The site on this KTSC domain-containing protein from Eubacteriales posed a problem of mixed chemistry: its strands presented nonpolar side chains among acidic and basic ones, and a binder had to accommodate all three. All structures and binding outcomes described here were computed rather than measured.

Target sequence: MISLNLTNVKDFMSHLLLSETFDNFYFIEGEIVTFNTFTIDGYIQKDFFDSDAELTEYSYWKNLREYCFSLIRGKRTPLSFRLVFSLSRENMERTVRKSTPSLNPDDVQGLYLNIRYDGSHLACVTGTSFKTFSLDKSLEHAWDDMVKKFLKQKKIEFEEE

Starting minibinder, 87 residues: GKTRAERQREEREQSFQQIYFQTKDRLREKKDFSPRDRRMLRAFEEFEDFYRQAMRHLPFAGYYDSLSPERRQRLESLLEELRELLQ

Predicted complex (target, then binder):
Amino acid sequence: MISLNLTNVKDFMSHLLLSETFDNFYFIEGEIVTFNTFTIDGYIQKDFFDSDAELTEYSYWKNLREYCFSLIRGKRTPLSFRLVFSLSRENMERTVRKSTPSLNPDDVQGLYLNIRYDGSHLACVTGTSFKTFSLDKSLEHAWDDMVKKFLKQKKIEFEEE
Amino acid sequence: GKTRAERQREEREQSFQQIYFQTKDRLREKKDFSPRDRRMLRAFEEFEDFYRQAMRHLPFAGYYDSLSPERRQRLESLLEELRELLQ
Repeated sequence: MISLNLTNVKDFMSHLLLSETFDNFYFIEGEIVTFNTFTIDGYIQKDFFDSDAELTEYSYWKNLREYCFSLIRGKRTPLSFRLVFSLSRENMERTVRKSTPSLNPDDVQGLYLNIRYDGSHLACVTGTSFKTFSLDKSLEHAWDDMVKKFLKQKKIEFEEE
Repeated sequence: GKTRAERQREEREQSFQQIYFQTKDRLREKKDFSPRDRRMLRAFEEFEDFYRQAMRHLPFAGYYDSLSPERRQRLESLLEELRELLQ
């Protein structure tokens, strides 16, 4: 697990809400606090659809970004928000096979990216969860490094905590 | 490197996230709730309040230390119960 201070808040918010930077992550859940508390669950409601044959477990950020933008945009900043992203299943499986080939991807709960804003500071905190207890740190370290590389590639400013 | 205390805090925070999503996903899959499933739901609903507060706290590592002894004991009791029920 690593915690990254996102030092250029305005630039990051543009990446989050106004560009495709995060569009291919799953959106797991979020909470946006303005004059009300808004909660968003990214879990796909399969009963809404006639068939689940091509449904993902969670929505992609690209499908939710405009709604979250509508809650955040305007003259007043939110009091706080938290957004939980994860790698898509396909990208998680690819990561496991590349970095930790002895690990069965089916044992991974998720590779998470937590975005937190408290009204002043913006942070990105990584998470690595398994479906069963694991002492292996290889996937966690690989994910932490991937997140730093991703932010650098996108020219998103951060300081390691 | 990280100290032993820092590593223990990180492991505790990862355990929070793991139990939260693992339990949430398990409960989503159920159509009919057994008595065991209802115990899990009740414990999860209370744990969820702790988790949401923890996720808003910056730095995240300070949340656990900010709890009263009674709330800390309650949180640890909930985590232990959820680990048992997830087995």

The binder engaged the target mainly through helix 1, helix 2 and the following loop. Each step was compared with the working design, the best sequence up to that point.

The first step made E29K in binder helix 1, where the glutamate had no stable target contact. The variant was predicted to stick better than the starting design and became the working design. Lys29 formed a salt bridge with target Glu57, which probably outweighed the hydrogen bonds that binder Asp25 lost to target Tyr58 and Gln109.

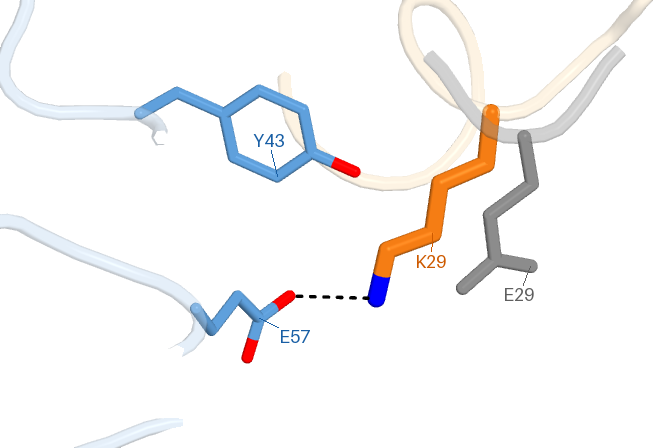
E29K beside target Tyr43 and Glu57, with the old side chain gray, the new one orange and target residues blue. Only one of the repeated predictions is pictured each time, with dashes for its possible hydrogen bonds; the discussion ignores those that don't recur across predictions.

Next, E10I replaced a glutamate lying against target Met1, and L79A shortened a helix 4 residue outside the interface. The variant seemed to bind more strongly in the model, and both changes were kept. Ile10 only grazed Met1 and Ala79 made no lasting contact, so the contacts did not explain the gain.

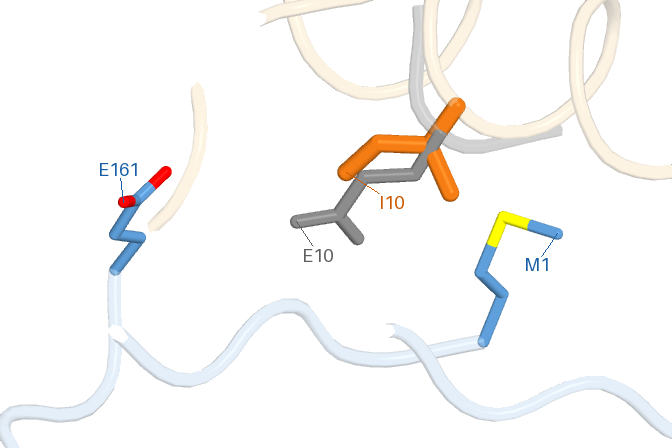
E10I with target Met1 and Glu161.

D25S and M55Y were made together. Binder Asp25 had hydrogen-bonded to target Gln109 near the like-charged Glu57, while binder Met55 rested on target Arg82 and Arg116. The pair was predicted to hurt binding and was dropped. Tyr55 still met both arginines but lost a backbone hydrogen bond to Arg116, and Ser25 hardly reached Gln109. Lost hydrogen bonding, here and along helix 1, may have been responsible.

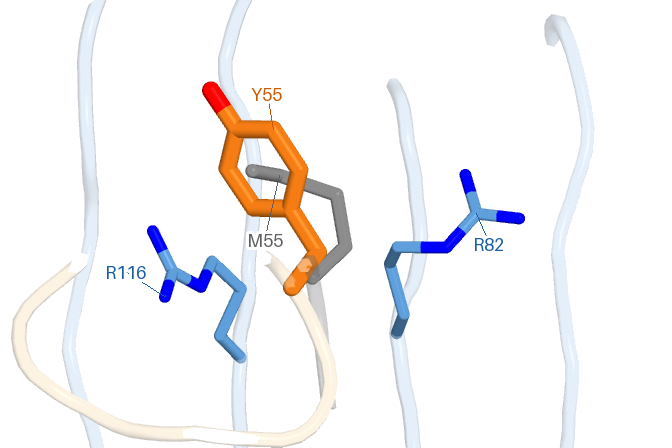
M55Y with target Arg82 and Arg116.

E13M replaced a helix 1 glutamate that lay against target Met1 and formed a salt bridge with target Arg116. Once it was in the sequence, predicted affinity was far lower, and the working design stood. Met13 held no stable contact, suggesting that the negative charge had anchored this part of the helix.

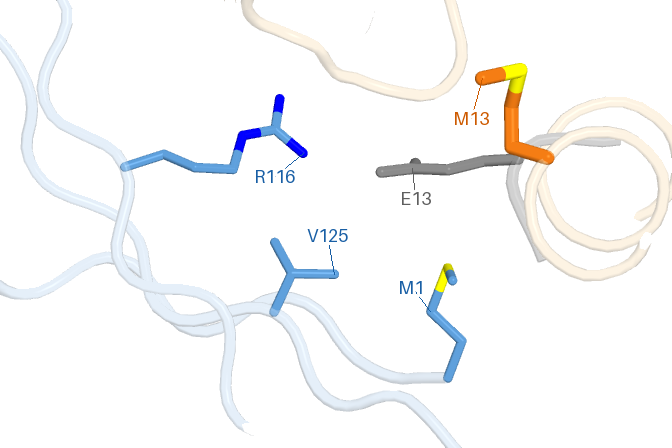
E13M with target Met1, Arg116 and Val125.

Y20E removed a helix 1 tyrosine that leaned on target Glu29 and hydrogen-bonded to it. The computed verdict was a large loss, and the change was discarded. Binder Glu20, and now Glu48 too, sat close to that target carboxylate, probably turning a favorable contact into repulsion.

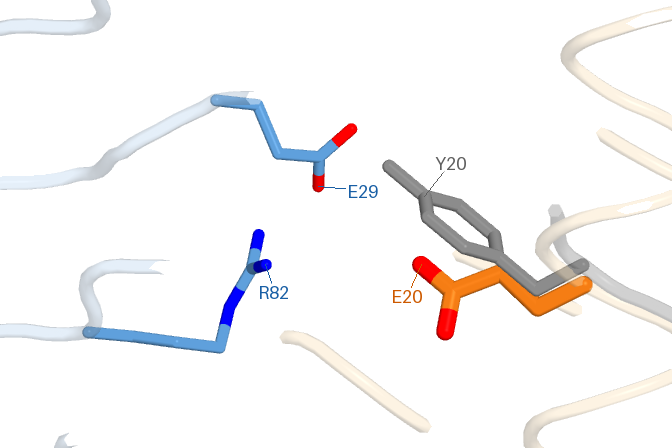
Y20E with target Glu29 and Arg82.

R28F replaced the helix 1 arginine that paired with target Asp41 and lay against Tyr43. According to the structural model, it greatly decreased binding, and it was not kept. The variant could not be placed reliably, so its contacts were unknown, although a phenyl ring cannot supply the charge for that salt bridge.

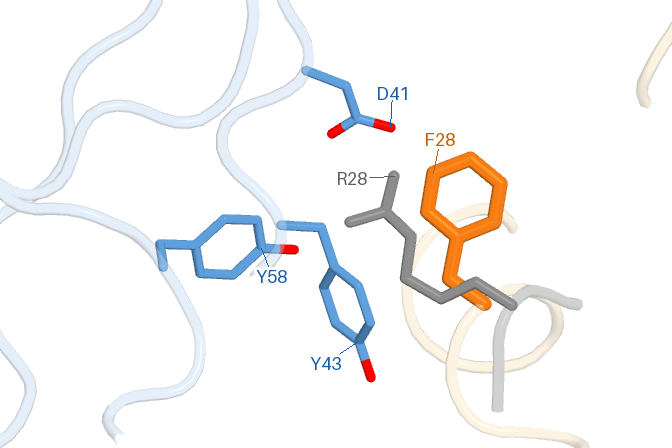
R28F with target Asp41, Tyr43 and Tyr58.

K2N altered a lysine near the binder's N terminus that brushed target Glu161, and Q17F replaced a helix 1 glutamine that touched target Met1 and hydrogen-bonded to Asn114. The binder bearing both was predicted to stick less well and was set aside. Asn2 made no stable contact, while Phe17 met target Met1, Tyr112 and Gly127. The added packing perhaps failed to repay the lost polar contacts.

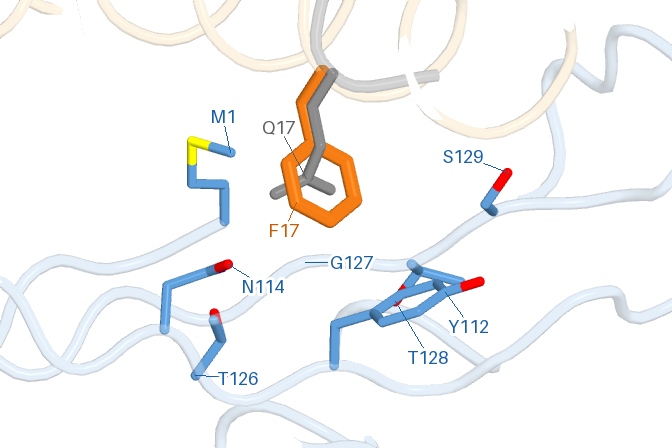
Q17F with target residues including Met1, Tyr112, Asn114 and Gly127.

Q14S and K29R followed, both in helix 1. Gln14 had touched target Met1 and hydrogen-bonded to Glu140, and Lys29 had paired with target Glu57. The modelled variant seemed to bind about as strongly as the working design, which was retained. Ser14 kept only the Met1 contact, while Arg29 preserved the salt bridge, suggesting that either cation could serve there.

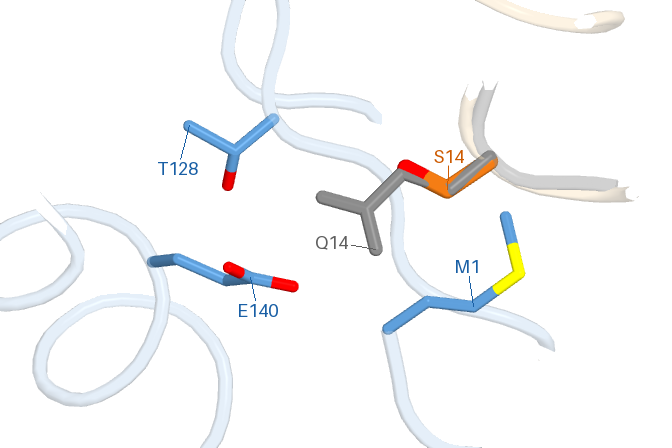
Q14S with target Met1, Thr128 and Glu140.

E13K reversed the charge of the binder glutamate that contacted target Met1 and Arg116. The change was predicted to hurt binding severely and was rejected. No dependable binding geometry emerged, plausibly because a lysine facing Arg116 would replace attraction with repulsion.

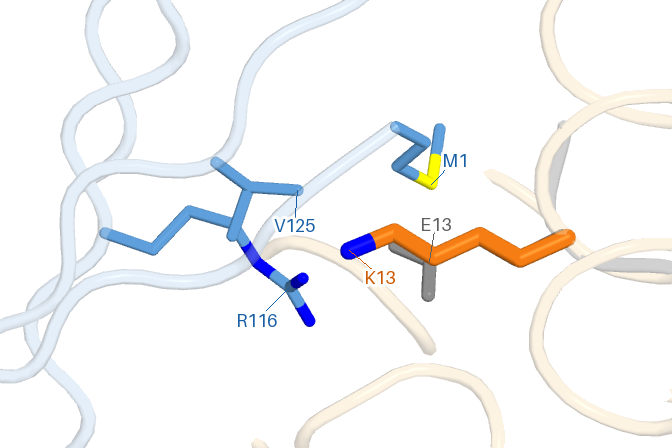
E13K laid onto the earlier design's pose, with target Met1, Arg116 and Val125.

E13L replaced the same glutamate, alongside P59A at a loop proline that grazed target Arg116. With both in place, expected affinity was far lower, and neither was kept. Leu13 touched target Met1 without the salt bridge, and Ala59 had no stable contact. Although P59A may have contributed, every replacement of Glu13 had removed the acid, which pointed to a shared cause.

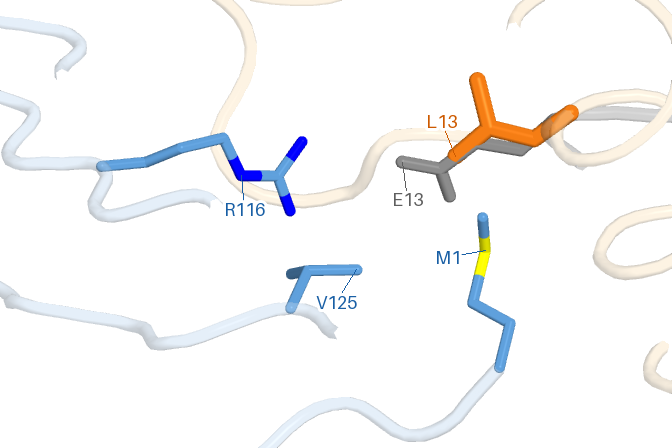
E13L with target Met1, Arg116 and Val125.

R56H exchanged a helix 2 arginine that formed a salt bridge with target Glu31. The computed verdict was a gain, and the change entered the working design. His56 hydrogen-bonded to target Glu31 and Ser80 and nestled against them, Phe81 and Arg82, while binder Leu58 gained contact with target Leu122. The compact, largely neutral ring probably fitted better beside Arg82 than a long cation did.

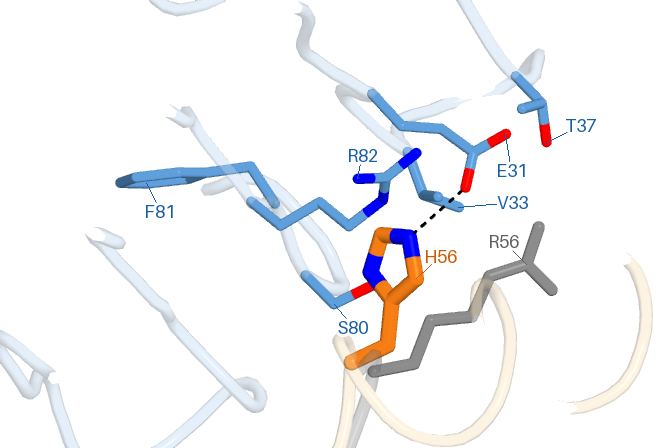
R56H with target residues including Glu31, Ser80, Phe81 and Arg82.

Q14S, again removing the partner of target Glu140, was then combined with H57G, at a loop histidine that lightly touched target Arg116 and Asp118. According to the model, the pair decreased binding, and it was dropped. Ser14 still met target Met1 and Gly57 skimmed Asp118, but binder Leu58 lost its packing against Arg116 and Asp118. The flexible glycine may have loosened the loop.

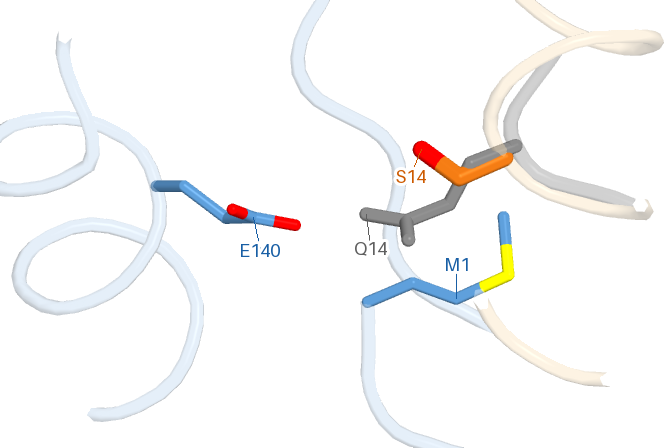
Q14S with target Met1 and Glu140.

R28Y replaced the arginine engaging target Asp41 and Tyr43, and L58M replaced the loop leucine seated among target Arg116, Asp118, His121, Leu122 and Ala123. This binder was predicted to stick far worse and was discarded. It had no reliable placement on the target. Loss of the Asp41 salt bridge would fit the R28F result, but the effect of Met58 could not be separated.

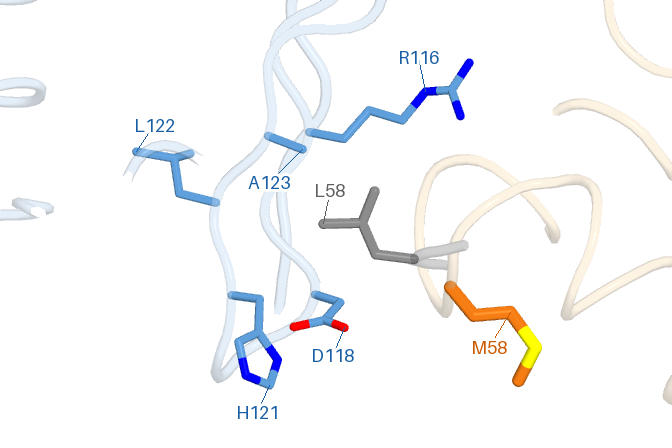
L58M laid onto the earlier design's pose, with target Arg116, Asp118, His121, Leu122 and Ala123.

Q22K and M55V came next. Binder Gln22 had hydrogen-bonded to the backbone of target Phe130 and touched Lys131, while binder Met55 lay against target Arg82 and Arg116. The variant seemed to bind less strongly in the prediction and was not adopted. Lys22 kept the hydrogen bond but packed against target Phe133, and Val55 still met both arginines. Binder Phe21 lost contact with target Ile28, so a poorer nonpolar fit was one possible cause.

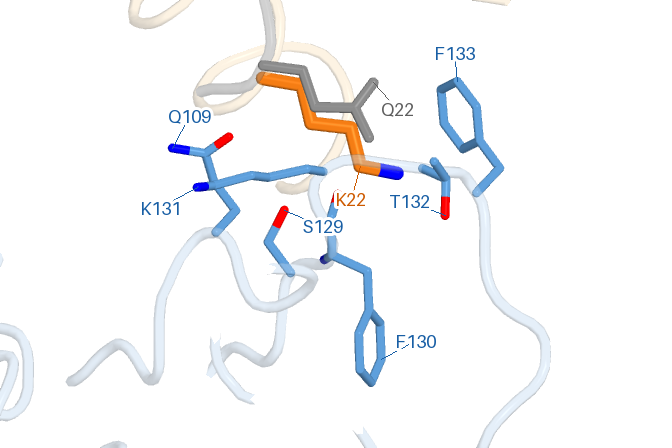
Q22K with target residues including Phe130, Lys131 and Phe133.

Q14S was also paired with R72Q. Binder Gln14 still contacted target Met1 and Glu140, whereas Arg72, in helix 4, had no lasting target contact. The changes were predicted to help binding and were kept. Ser14 retained Met1 but not Glu140, Gln72 stayed off the interface, and binder Gln18 gained packing against target Ser129. That packing had also appeared in both earlier Q14S variants, so the contacts did not explain the improvement, and neither change could be credited alone.

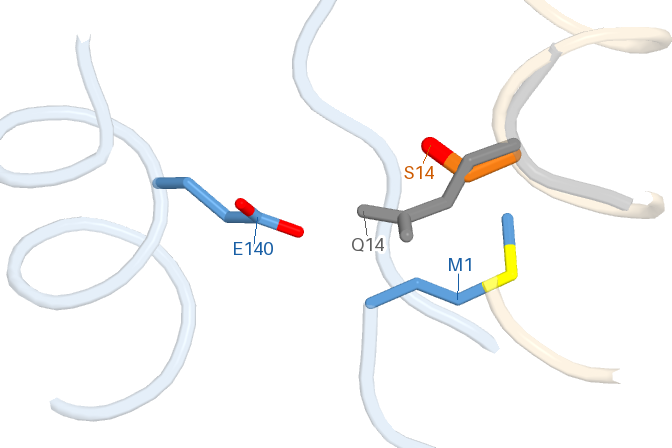
Q14S beside target Met1 and Glu140.

This variant was the best overall, carrying E10I, Q14S, E29K, R56H, R72Q and L79A. It was predicted to bind far better than the starting design, with a confidently modelled interface.

Final sequence: GKTRAERQRIERESSFQQIYFQTKDRLRKKKDFSPRDRRMLRAFEEFEDFYRQAMHHLPFAGYYDSLSPERQQRLESLAEELRELLQ

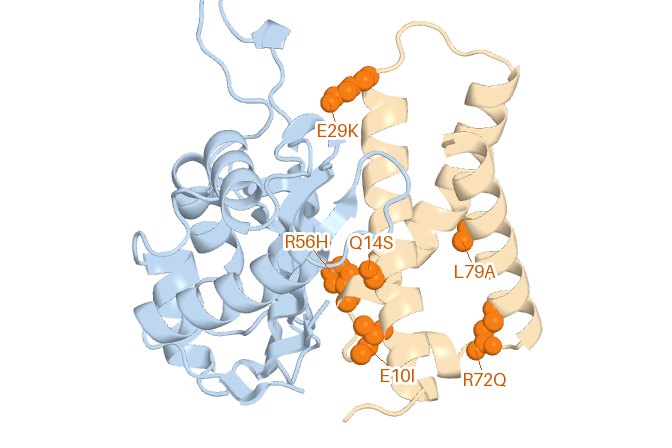
The final complex, with the target pale blue, the binder pale orange and side chains that differ from the start as orange spheres.

The predictions favored a helix 1 that complemented the target's charges: an acid at binder position 13 for target Arg116, arginine at 28 for target Asp41 and Tyr43, and a cation at 29 for target Glu57. Target Glu29 was met by a hydrogen bond from binder Tyr20 and a salt bridge from Lys24. Binder Phe21 covered target Ile28, Val84 and Tyr112, although neither it nor Lys24 was varied.

Beyond helix 1, the models preferred histidine to arginine at binder position 56, against target Glu31 and Ser80 through Arg82. Paired changes gave weaker support for keeping binder Gln17, Gln22, Asp25, Met55, His57 and Leu58. The predictions argued most strongly against nonpolar or basic residues at binder position 13, an acid at 20 and aromatic rings at 28.